The target is recombination protein RecR.

Target sequence: MLPLASLIKELADLIIECEVCGNLDTKSPCSICTNPKRDTKLLCVVEELGDLWAFEKGSIYSGLYHVLGGRLSAINGIGPKELNLDTILERVTKSKVEEIIIAINPTLEGQVTAQYIIELLKNLNVKISRLACGIPMGGEIDYLDEGTLRIALTSRQDIK

Starting binder sequence: HHNHEERRRQQLLEIAMAMKLILELNGRLNDAKNDYAYVTREIERVKDVDLERAAELRQYKADLAAYMPHLEVRIAAAEAELMRLIAEYEAQ

Computed backbone of the complex, before any changes:
């Protein structure tokens, strides 16, 4: 058997998508969803799996995830049923989630997707928060584009 | 100390993640190409009847043109990382 064909077979046999959150793991529910040290009251909604792994690589988050699998796009024919959007409502209700953290890219399509989630959850007693937008570490103000500066300015925080 | 089987399982997950990232980035690139084509046609449709809309679409078109080369760079880097991970896995 060719080495590449053997590797592809191993991946197909061992790697599966988590039925709960959409992560990749060797089991479902995945090792994140089944980790008793995770804060099950926090749910971080991400567009794609790469975003989940960015948070995990940094070890900066202790809750659970919900992977949408993309973003809403009328042009590209991507509606709610092509994404794991409506399943958020059922998951939040069944698991007694207390906070939804929207970690969706601040693009035009990401704003549409975020608004859909907000509307989906409007009647639930759940806190909804979104990642702050800001100036990147090491950024020079005179080198940033207008949109980045506008968002950073409007999201400024009091010190006193 | 981790056993050999757990190390190999973790390597397989890394390979799967790299493959998934490549798929996600190519999907984004394809979507951006579709948006670019759509916006190009829409500008021609509205340029003489809705100047503000045409200006918005031209800005979005320019943003897409700048974004797509960045996606291509990311895809190439992810492909190189995948090849490295595969070579490392097969050397064991």
């Amino acid at each position: 058997m060719l080495p590449l064909a053997s590797l592809i077979k191993e991946l197909a046999d061992l790697i599966i998508e988590c039925e709960v959150c959409g992560n990749l793991d060797t089991k479902s529910p995945c090792s994140i969803c089944t980790n008793p040290k995770r804060d099950t009251k926090l749910l971080c909604v991400v567009e794609e799996l790469g975003d989940l792994w960015a948070f995990e690589k940094g070890s900066i988050y202790s809750g659970l995830y919900h992977v949408l699998g993309g973003r809403l796009s009328a042009i590209n024919g991507i509606g709610p049923k092509e994404l794991n959007l409506d399943t958020i409502l059922e998951r939040v209700t069944k698991s007694k989630v207390e906070e939804i953290i929207i970690a969706i890219n601040p693009t035009l399509e990401g704003q549409v997707t975020a608004q859909y989630i907000i509307e989906l959850l409007k009647n639930l007693n759940v806190k909804i928060s979104r990642l702050a937008c800001g100036i990147p570490m090491g950024g020079e103000i005179d080198y940033l584009d207008e949109g980045t500066l506008r968002i950073a300015l409007t999201s400024r925080q009091d010190i006193k | 100390h981790h056993n050999h089987e757990e190390r190999r399982r973790q390597q397989l997950l890394e390979i799967a993640m790299a493959m998934k990232l490549i798929l996600e980035l190519n999907g984004r690139l394809n979507d951006a190409k579709n948006d670019y084509a759509y916006v190009t046609r829409e500008i021609e449709r509205v340029k003489d009847v809705d100047l503000e809309r045409a200006a918005e679409l031209r800005q979005y078109k320019a943003d897409l043109a700048a974004y797509m080369p960045h996606l291509e760079v990311r895809i190439a880097a992810a492909e190189a990382e995948l090849m490295r991970l595969i070579a490392e896995y097969e050397a064991q």

All structures and effects on binding described here are computed predictions, not measurements.

## Variant 1: L12V and E90M

In the starting binder, the first baseline, Leu12 on helix 1 rests against the target's Leu11, while Glu90 on helix 2 only grazes the target's Pro3 and Leu4. The L12V/E90M variant, modelled in complex with the target, is seemingly a stronger binder.

Val12 meets the target's Glu10, Leu11, Leu14 and Ile15, and Met90 settles against Pro3 and Leu4. The binder's Arg8 also gains a salt bridge to the target's Glu10. Methionine plausibly suits a nonpolar patch better than glutamate, though either change could be responsible. Both carry forward.

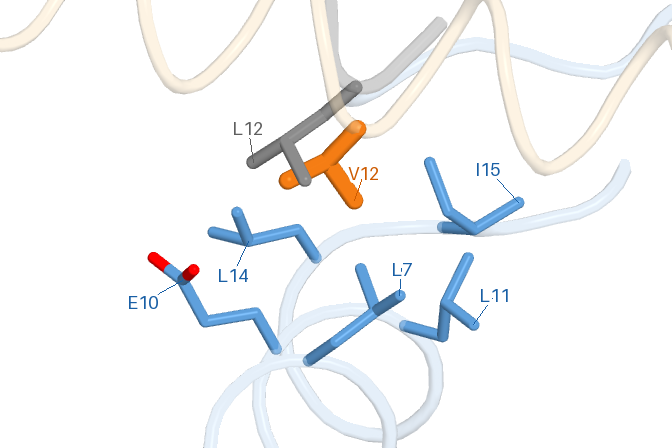
L12V beside the target's Glu10, Leu11, Leu14 and Ile15, with the old side chain gray, the new one orange and target residues blue. In every panel, a dashed line is a polar contact in that particular model; some don't hold up in repeat predictions, and the text doesn't count them.

## Variant 2: R9W, L71I and M90V

The binder's Arg9 brushes the target's Leu14 and Thr26, Leu71 on helix 2 hardly reaches the target's Glu140, and Met90 lies against Pro3 and Leu4. Together, these changes seem to diminish predicted affinity greatly.

No reliable bound arrangement emerges, so there are no new contacts to read. Valine has less reach than methionine, and branching close to the backbone makes both valine and isoleucine less favorable in helices, but no single cause can be identified. The baseline stays.

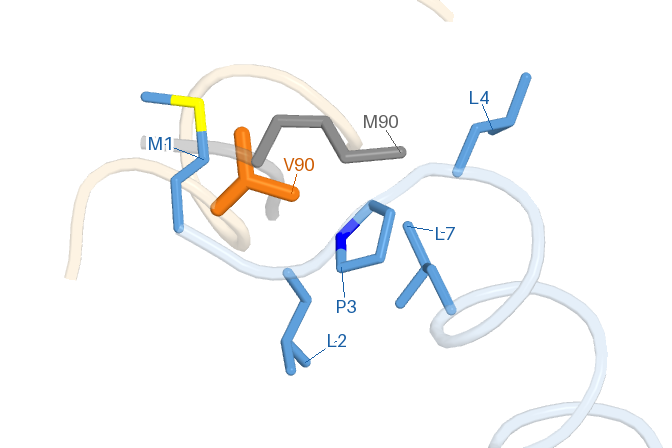
M90V near the target's Pro3, Leu4 and Leu7.

## Variant 3: I15F

The binder's Ile15, on helix 1, sits against the target's Leu7 and Leu11. Here's what I15F does to this binder: it lowers predicted affinity.

Phe15 touches the same leucines, but the binder's Ile86 loses the target's Leu7, and Met90 loses Leu4. The larger ring may prop helix 2 away from the target, showing how a change can keep its own contacts while costing others. Ile15 is retained.

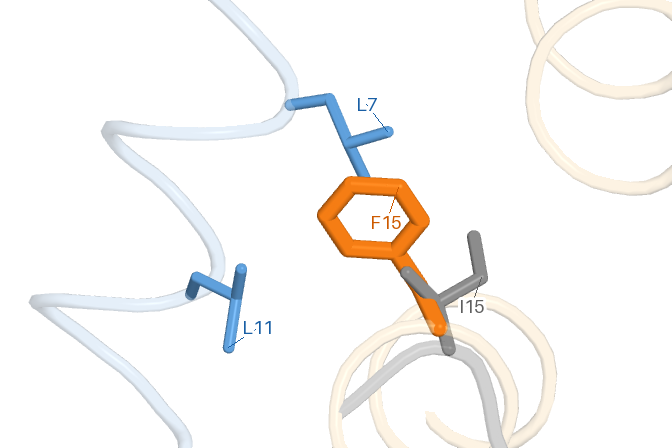
I15F beside the target's Leu7 and Leu11.

## Variant 4: A16I, R74V and Y89F

The binder's Ala16 touches the target's Ile15. On helix 2, Arg74 forms salt bridges with the target's Glu140 and Asp142 and leans on Tyr143. The binder's Tyr89 contacts the target's Leu7 and Glu10 and hydrogen-bonds to Ser6 and Glu10. What this trio does to modelled binding is weaken it severely.

The complex cannot be predicted with confidence. Isoleucine may crowd a space suited to alanine, valine cannot form salt bridges, and phenylalanine lacks tyrosine's hydroxyl. Any of these could matter, and none of the changes is kept.

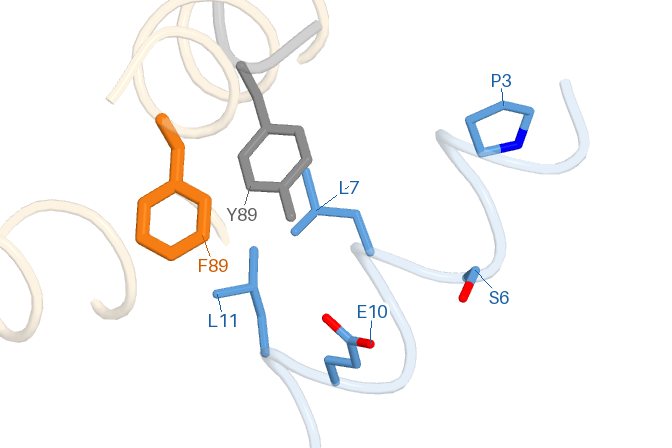
Y89F near the target's Ser6, Leu7 and Glu10.

## Variant 5: R9E

This change reverses the charge of the binder's Arg9, which has only glancing contact with the target's Leu14 and Thr26. The R9E variant, modelled with the target, is seemingly no different as a binder.

Glu9 lies against the target's Leu14. Neither side chain forms a salt bridge with the target here, which probably explains why charge matters so little. The baseline keeps Arg9.

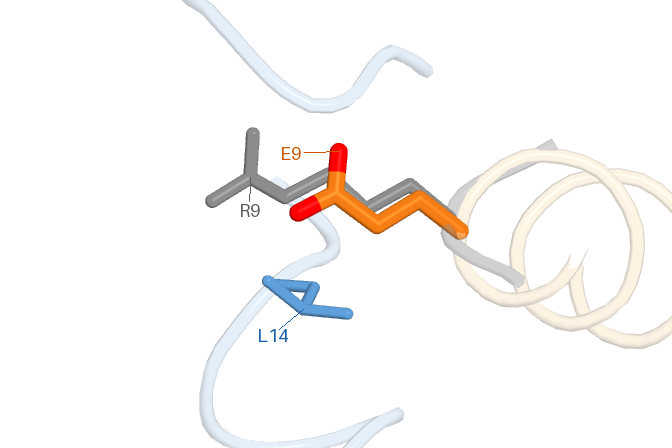
R9E next to the target's Leu14.

## Variant 6: E24Y and R28I

The binder's Glu24, on helix 1, nestles against the target's Glu48 and Leu49 and hydrogen-bonds to the backbone of Leu49 and Gly50, despite sharing Glu48's charge. A turn along, Arg28 forms salt bridges with the target's Glu48, Asp51, Glu140 and Asp142, with the positive Arg71 nearby. E24Y with R28I seems to diminish computed affinity sharply.

The prediction finds no convincing way to dock this variant. Both changes remove a like-charge pairing, but they also replace the side chains behind a polar network, which is likely the greater cost. Neither is adopted.

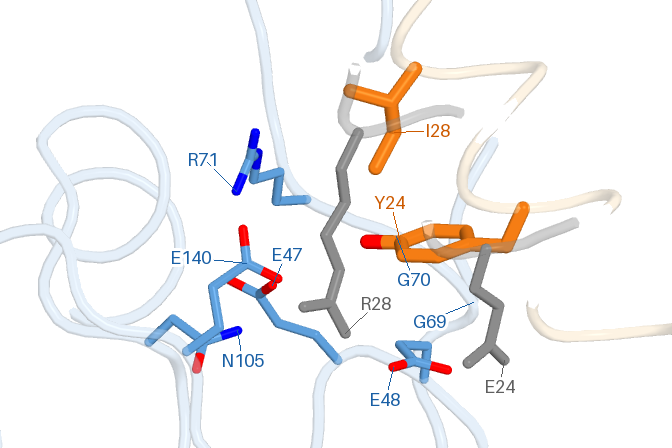
E24Y and R28I near the target's Glu48, Arg71 and Glu140.

## Variant 7: R9N and L13K

The binder's Arg9 skims the target's Leu14 and Thr26, and Leu13, on helix 1, rests on the target's Ile15 and Asp25. Here's what the pair does to this binder: it lowers predicted affinity.

Asn9 scarcely meets Leu14. Lys13 makes a salt bridge with Asp25 but gives up Ile15. An exposed ion pair may be poor payment for lost hydrophobic contact, although asparagine, a weak helix former, could share the blame. The baseline is unchanged.

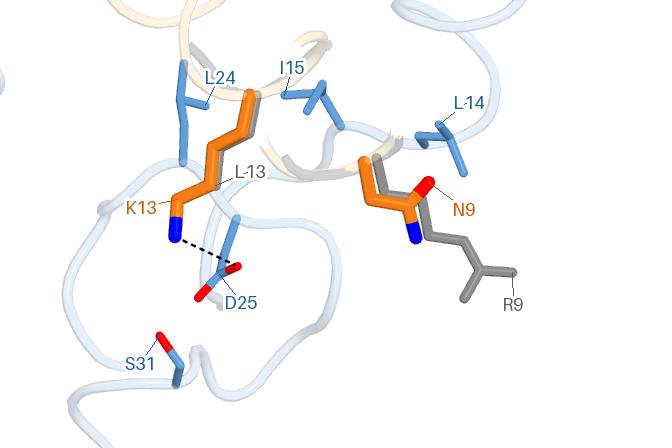
L13K and R9N near the target's Leu14, Ile15 and Asp25.

## Variant 8: R9E, V12L and Y67R

The binder's Arg9 lightly touches the target's Leu14 and Thr26, and Val12 contacts Glu10, Leu11, Leu14 and Ile15. On helix 2, Tyr67 lies against the target's Glu140 and hydrogen-bonds to it. What these changes do to predicted binding is strengthen it.

Glu9 meets Leu14, and the restored Leu12 keeps valine's partners except Ile15. Arg67 turns to the target's Thr107 and forms a salt bridge with Glu109. Elsewhere, the binder's Arg28 gains contact with the target's Arg71 and Met90 with Leu7, while the binder's Asp31 loses a salt bridge to Arg71. R9E alone made little difference, so the new charge pairing or leucine's better fit to a helix are likelier explanations. All three changes enter the baseline.

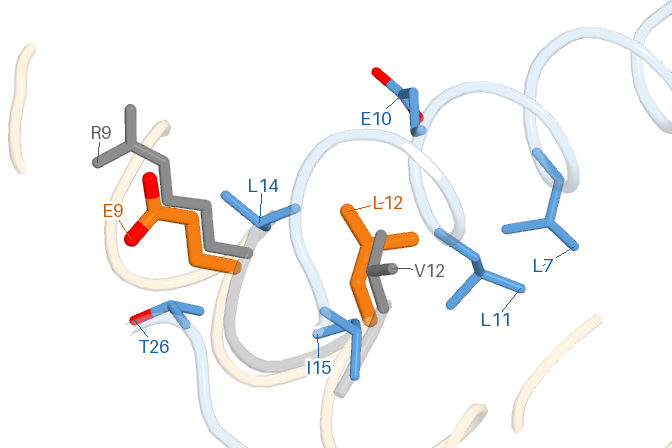
V12L and R9E beside the target's Glu10, Leu11, Leu14 and Ile15.

## Variant 9: A16I and Y89N

The binder's Ala16 touches the target's Ile15, while Tyr89 rests on the target's Leu7 and hydrogen-bonds to Glu10. Modelled with the target, the A16I/Y89N variant is seemingly a far weaker binder.

No dependable complex is obtained. Like variant 4, this one combines A16I with the loss of Tyr89, so crowding at position 16 cannot be separated from the missing tyrosine contacts. Both baseline residues stay.

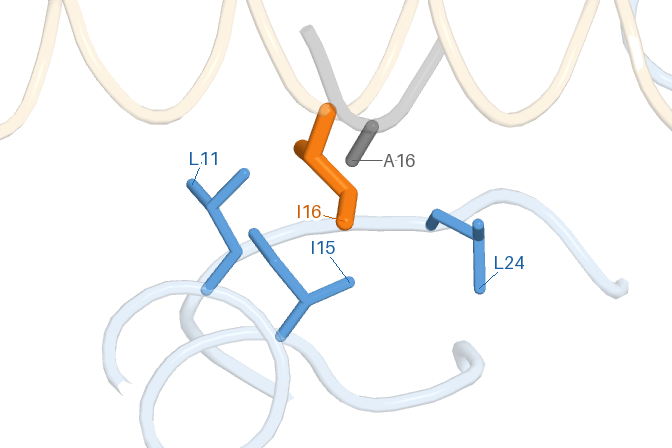
A16I near the target's Leu11, Ile15 and Leu24.

## Variant 10: M17K

The binder's Met17, on helix 1, contacts the target's Leu24, Leu49 and Trp53. M17K seems to enhance predicted affinity.

Lys17 keeps only Trp53, which the binder's Lys20 now touches too, and the binder's Arg28 loses contact with the target's Arg71. Lysine can lay its carbon chain along an aromatic ring and offer its charge to the ring's face or to water. That may help, but the contacts alone do not clearly explain the gain. M17K carries forward.

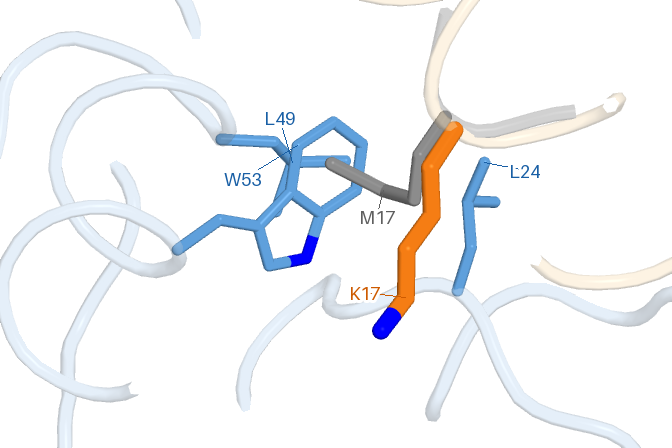
M17K beside the target's Leu24, Leu49 and Trp53.

## Variant 11: L13Q and D31L

The binder's Leu13 lies against the target's Ile15 and Asp25. Asp31, on helix 1, touches the target's Asn76 and in this baseline again forms a salt bridge with Arg71. Here's what the two changes do to this binder: they lower computed affinity steeply.

Gln13 contacts the target's Ile15 and Thr26, and Leu31 contacts Asn76 and Ile78, but the salt bridge is gone. A polar group beside Ile15 and a nonpolar one in place of Arg71's partner could each be costly. Both changes are dropped.

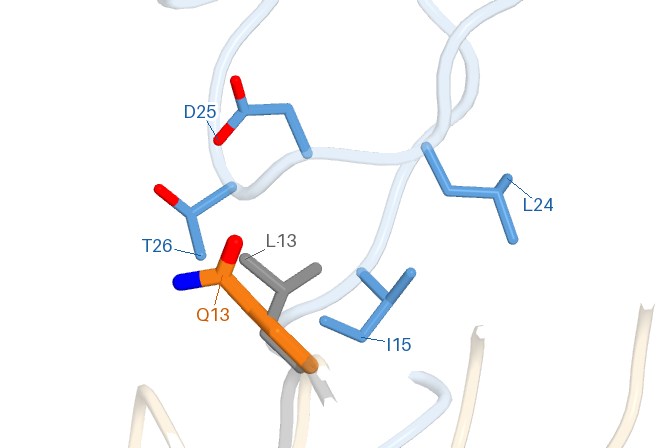
L13Q near the target's Ile15, Asp25 and Thr26.

## Variant 12: K20Y

The binder's Lys20, on helix 1, stretches across the target's Leu24, Leu49 and Trp53. What K20Y does to modelled binding is weaken it.

Tyr20 keeps the leucines but misses Trp53, and the binder's Met19 loses the target's Leu11. A rigid ring probably follows this surface less well than a flexible chain, and may shift the helix. Lys20 remains.

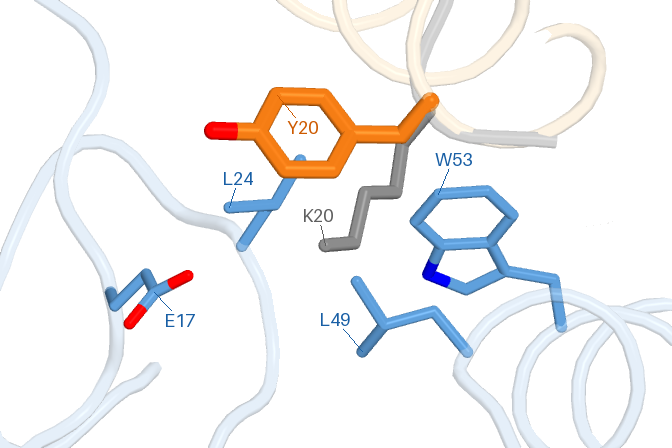
K20Y beside the target's Leu24, Leu49 and Trp53.

## Variant 13: A87E, M90L and Q92N

Near the binder's C-terminus, Met90 touches the target's Pro3 and Leu7, while Ala87 and Gln92 make no consistent contact. Modelled in the complex, this variant is seemingly no different as a binder.

Glu87 and Asn92 also stay clear of the target, and Leu90 just brushes Pro3. This edge of the interface appears to tolerate some loss of contact, unless the other changes compensate. The baseline stands.

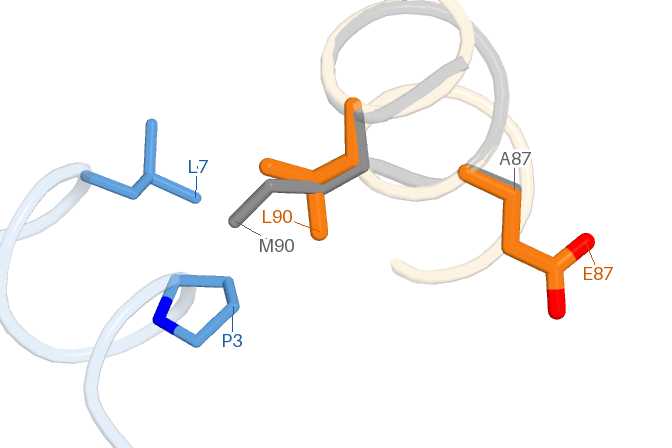
M90L and A87E, shown with the target's Pro3 and Leu7.

## Variant 14: K17N and I86V

The binder's Lys17 rests on the target's Trp53, and Ile86, on helix 2, on the target's Leu7. K17N with I86V seems to diminish predicted affinity.

Both shorter side chains keep their partners, but other contacts shift. The binder's Glu9 and Leu12 lose the target's Leu14, and Met19 loses Leu11. Meanwhile, the binder's Ile15, Arg28 and Met90 gain the target's Leu7, Arg71 and Leu4, respectively. Shortening either residue may reseat the helices less favorably. Neither change is kept.

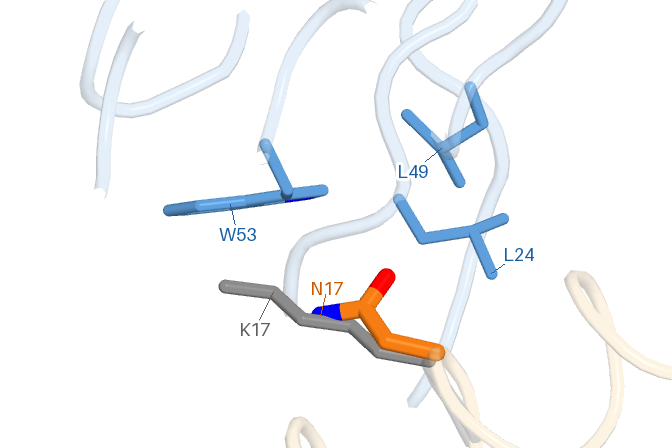
K17N near the target's Leu24, Leu49 and Trp53.

## Variant 15: L12A and E24Q

The binder's Leu12 contacts the target's Glu10, Leu11 and Leu14. Glu24 sits against the target's Glu48 and Leu49, hydrogen-bonding to the backbone of Leu49 and Gly50. Here's what this pair does to the binder: it lowers predicted affinity drastically.

Ala12 only skims the target's Glu10, Leu11 and Ile15, and Gln24 keeps Glu48 and the Gly50 bond but loses Leu49. The binder's Met19 loses Leu11 and Tyr89 loses its bond to Glu10, although the binder's Ile15 gains Leu7 and Met90 gains Leu4. Lost bulk at position 12, poorer hydrogen-bond acceptance at 24, or both, likely outweigh any relief from repulsion by Glu48. The baseline holds.

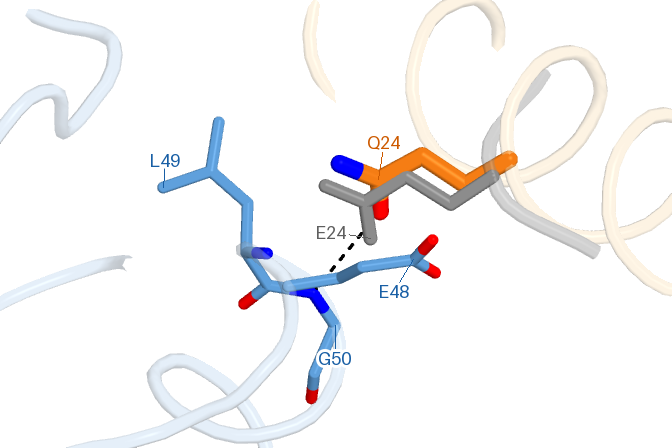
E24Q beside the target's Glu48, Leu49 and Gly50.

## Variant 16: M19Y and R28S

The binder's Met19, on helix 1, touches the target's Leu11, and Arg28 forms salt bridges with the target's Glu48 and Asp51. What these changes do to computed binding is weaken it.

Tyr19 finds no lasting partner, and Ser28 hardly reaches the target's Glu48 and Arg71. The loss of hydrophobic contact and the loss of charge pairing may both contribute. Met19 and Arg28 stay.

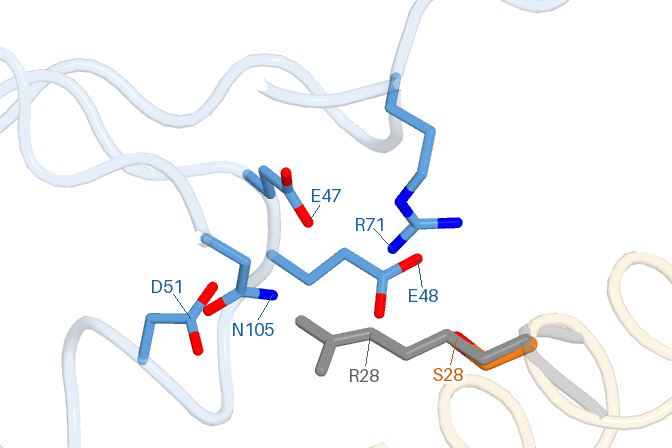
R28S near the target's Glu48, Asp51 and Arg71.

## Variant 17: E9R and D35S

The binder's Glu9 lies against the target's Leu14. Asp35, on helix 1, hydrogen-bonds to the target's Asn76 but sits near the similarly charged Glu109. The E9R/D35S variant, modelled in complex with the target, is seemingly a stronger binder.

Arg9 keeps Leu14, while Ser35 keeps the Asn76 bond and touches the target's Ile75. The binder's Asp31 gains a backbone hydrogen bond to Asn76, and Tyr60 gains contact with Glu109. Because arginine and glutamate at position 9 performed similarly earlier, removing the repulsion at position 35 is the likelier cause, though D35S is not tested alone. Both changes are kept.

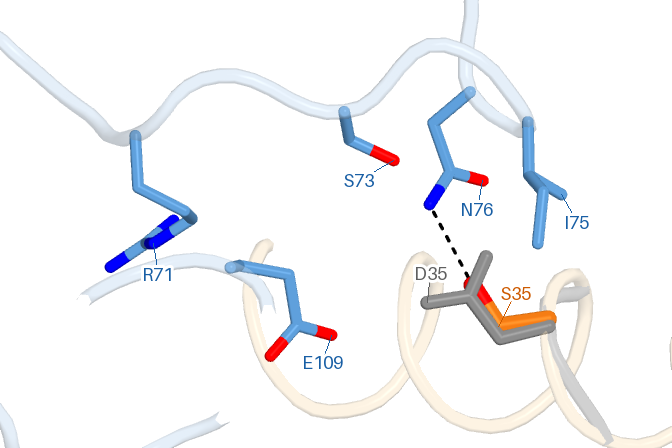
D35S near the target's Ile75, Asn76 and Glu109.

## What this target wants from a binder

Variant 17 is the best design overall, and is predicted to bind far more strongly than the starting binder, with a confidently modelled interface. Its net changes are M17K, D35S, Y67R and E90M.

Final binder sequence: HHNHEERRRQQLLEIAKAMKLILELNGRLNDAKNSYAYVTREIERVKDVDLERAAELRQYKADLAARMPHLEVRIAAAEAELMRLIAEYMAQ

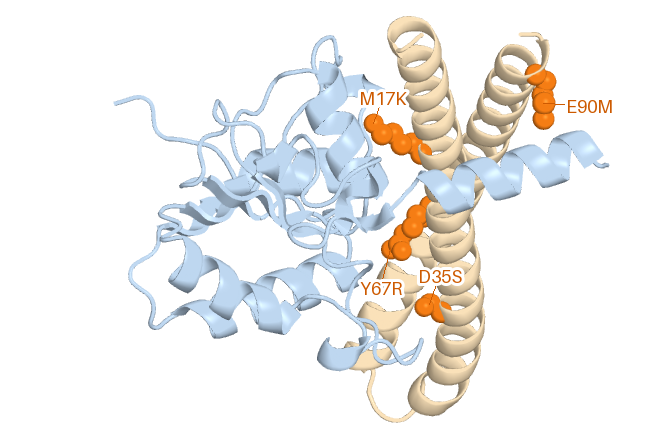
The whole final complex, with the target pale blue, the binder pale orange and side chains that differ from the start as orange spheres.

Against the target's Leu7, Leu11, Leu14 and Ile15, the predictions favor closely fitting nonpolar side chains: the binder's Leu12, Leu13, Ile15, Ala16, Met19 and Ile86. The binder's Tyr89 adds a hydrogen bond to the target's Glu10, and methionine or leucine serves at position 90. Beside the target's Trp53, they favor long, flexible lysines at binder positions 17 and 20.

Along the polar surface, they favor the binder's Glu24 for the backbone of the target's Leu49 and Gly50, Arg28 for Glu48, and Asp31 and a neutral Ser35 for Asn76. The binder's Tyr60 and Arg67 complement the target's Glu109. Position 9 accepts either charge.

The predictions argue against aromatic rings at binder positions 15 and 20. More tentatively, since these changes come in combinations, they disfavor enlarging Ala16, trimming Leu12 to alanine, making position 13 polar, or replacing Glu24, Arg28, Asp31 or Tyr89. Removing a like-charge pairing appears worthwhile only when the residue's useful bonds survive.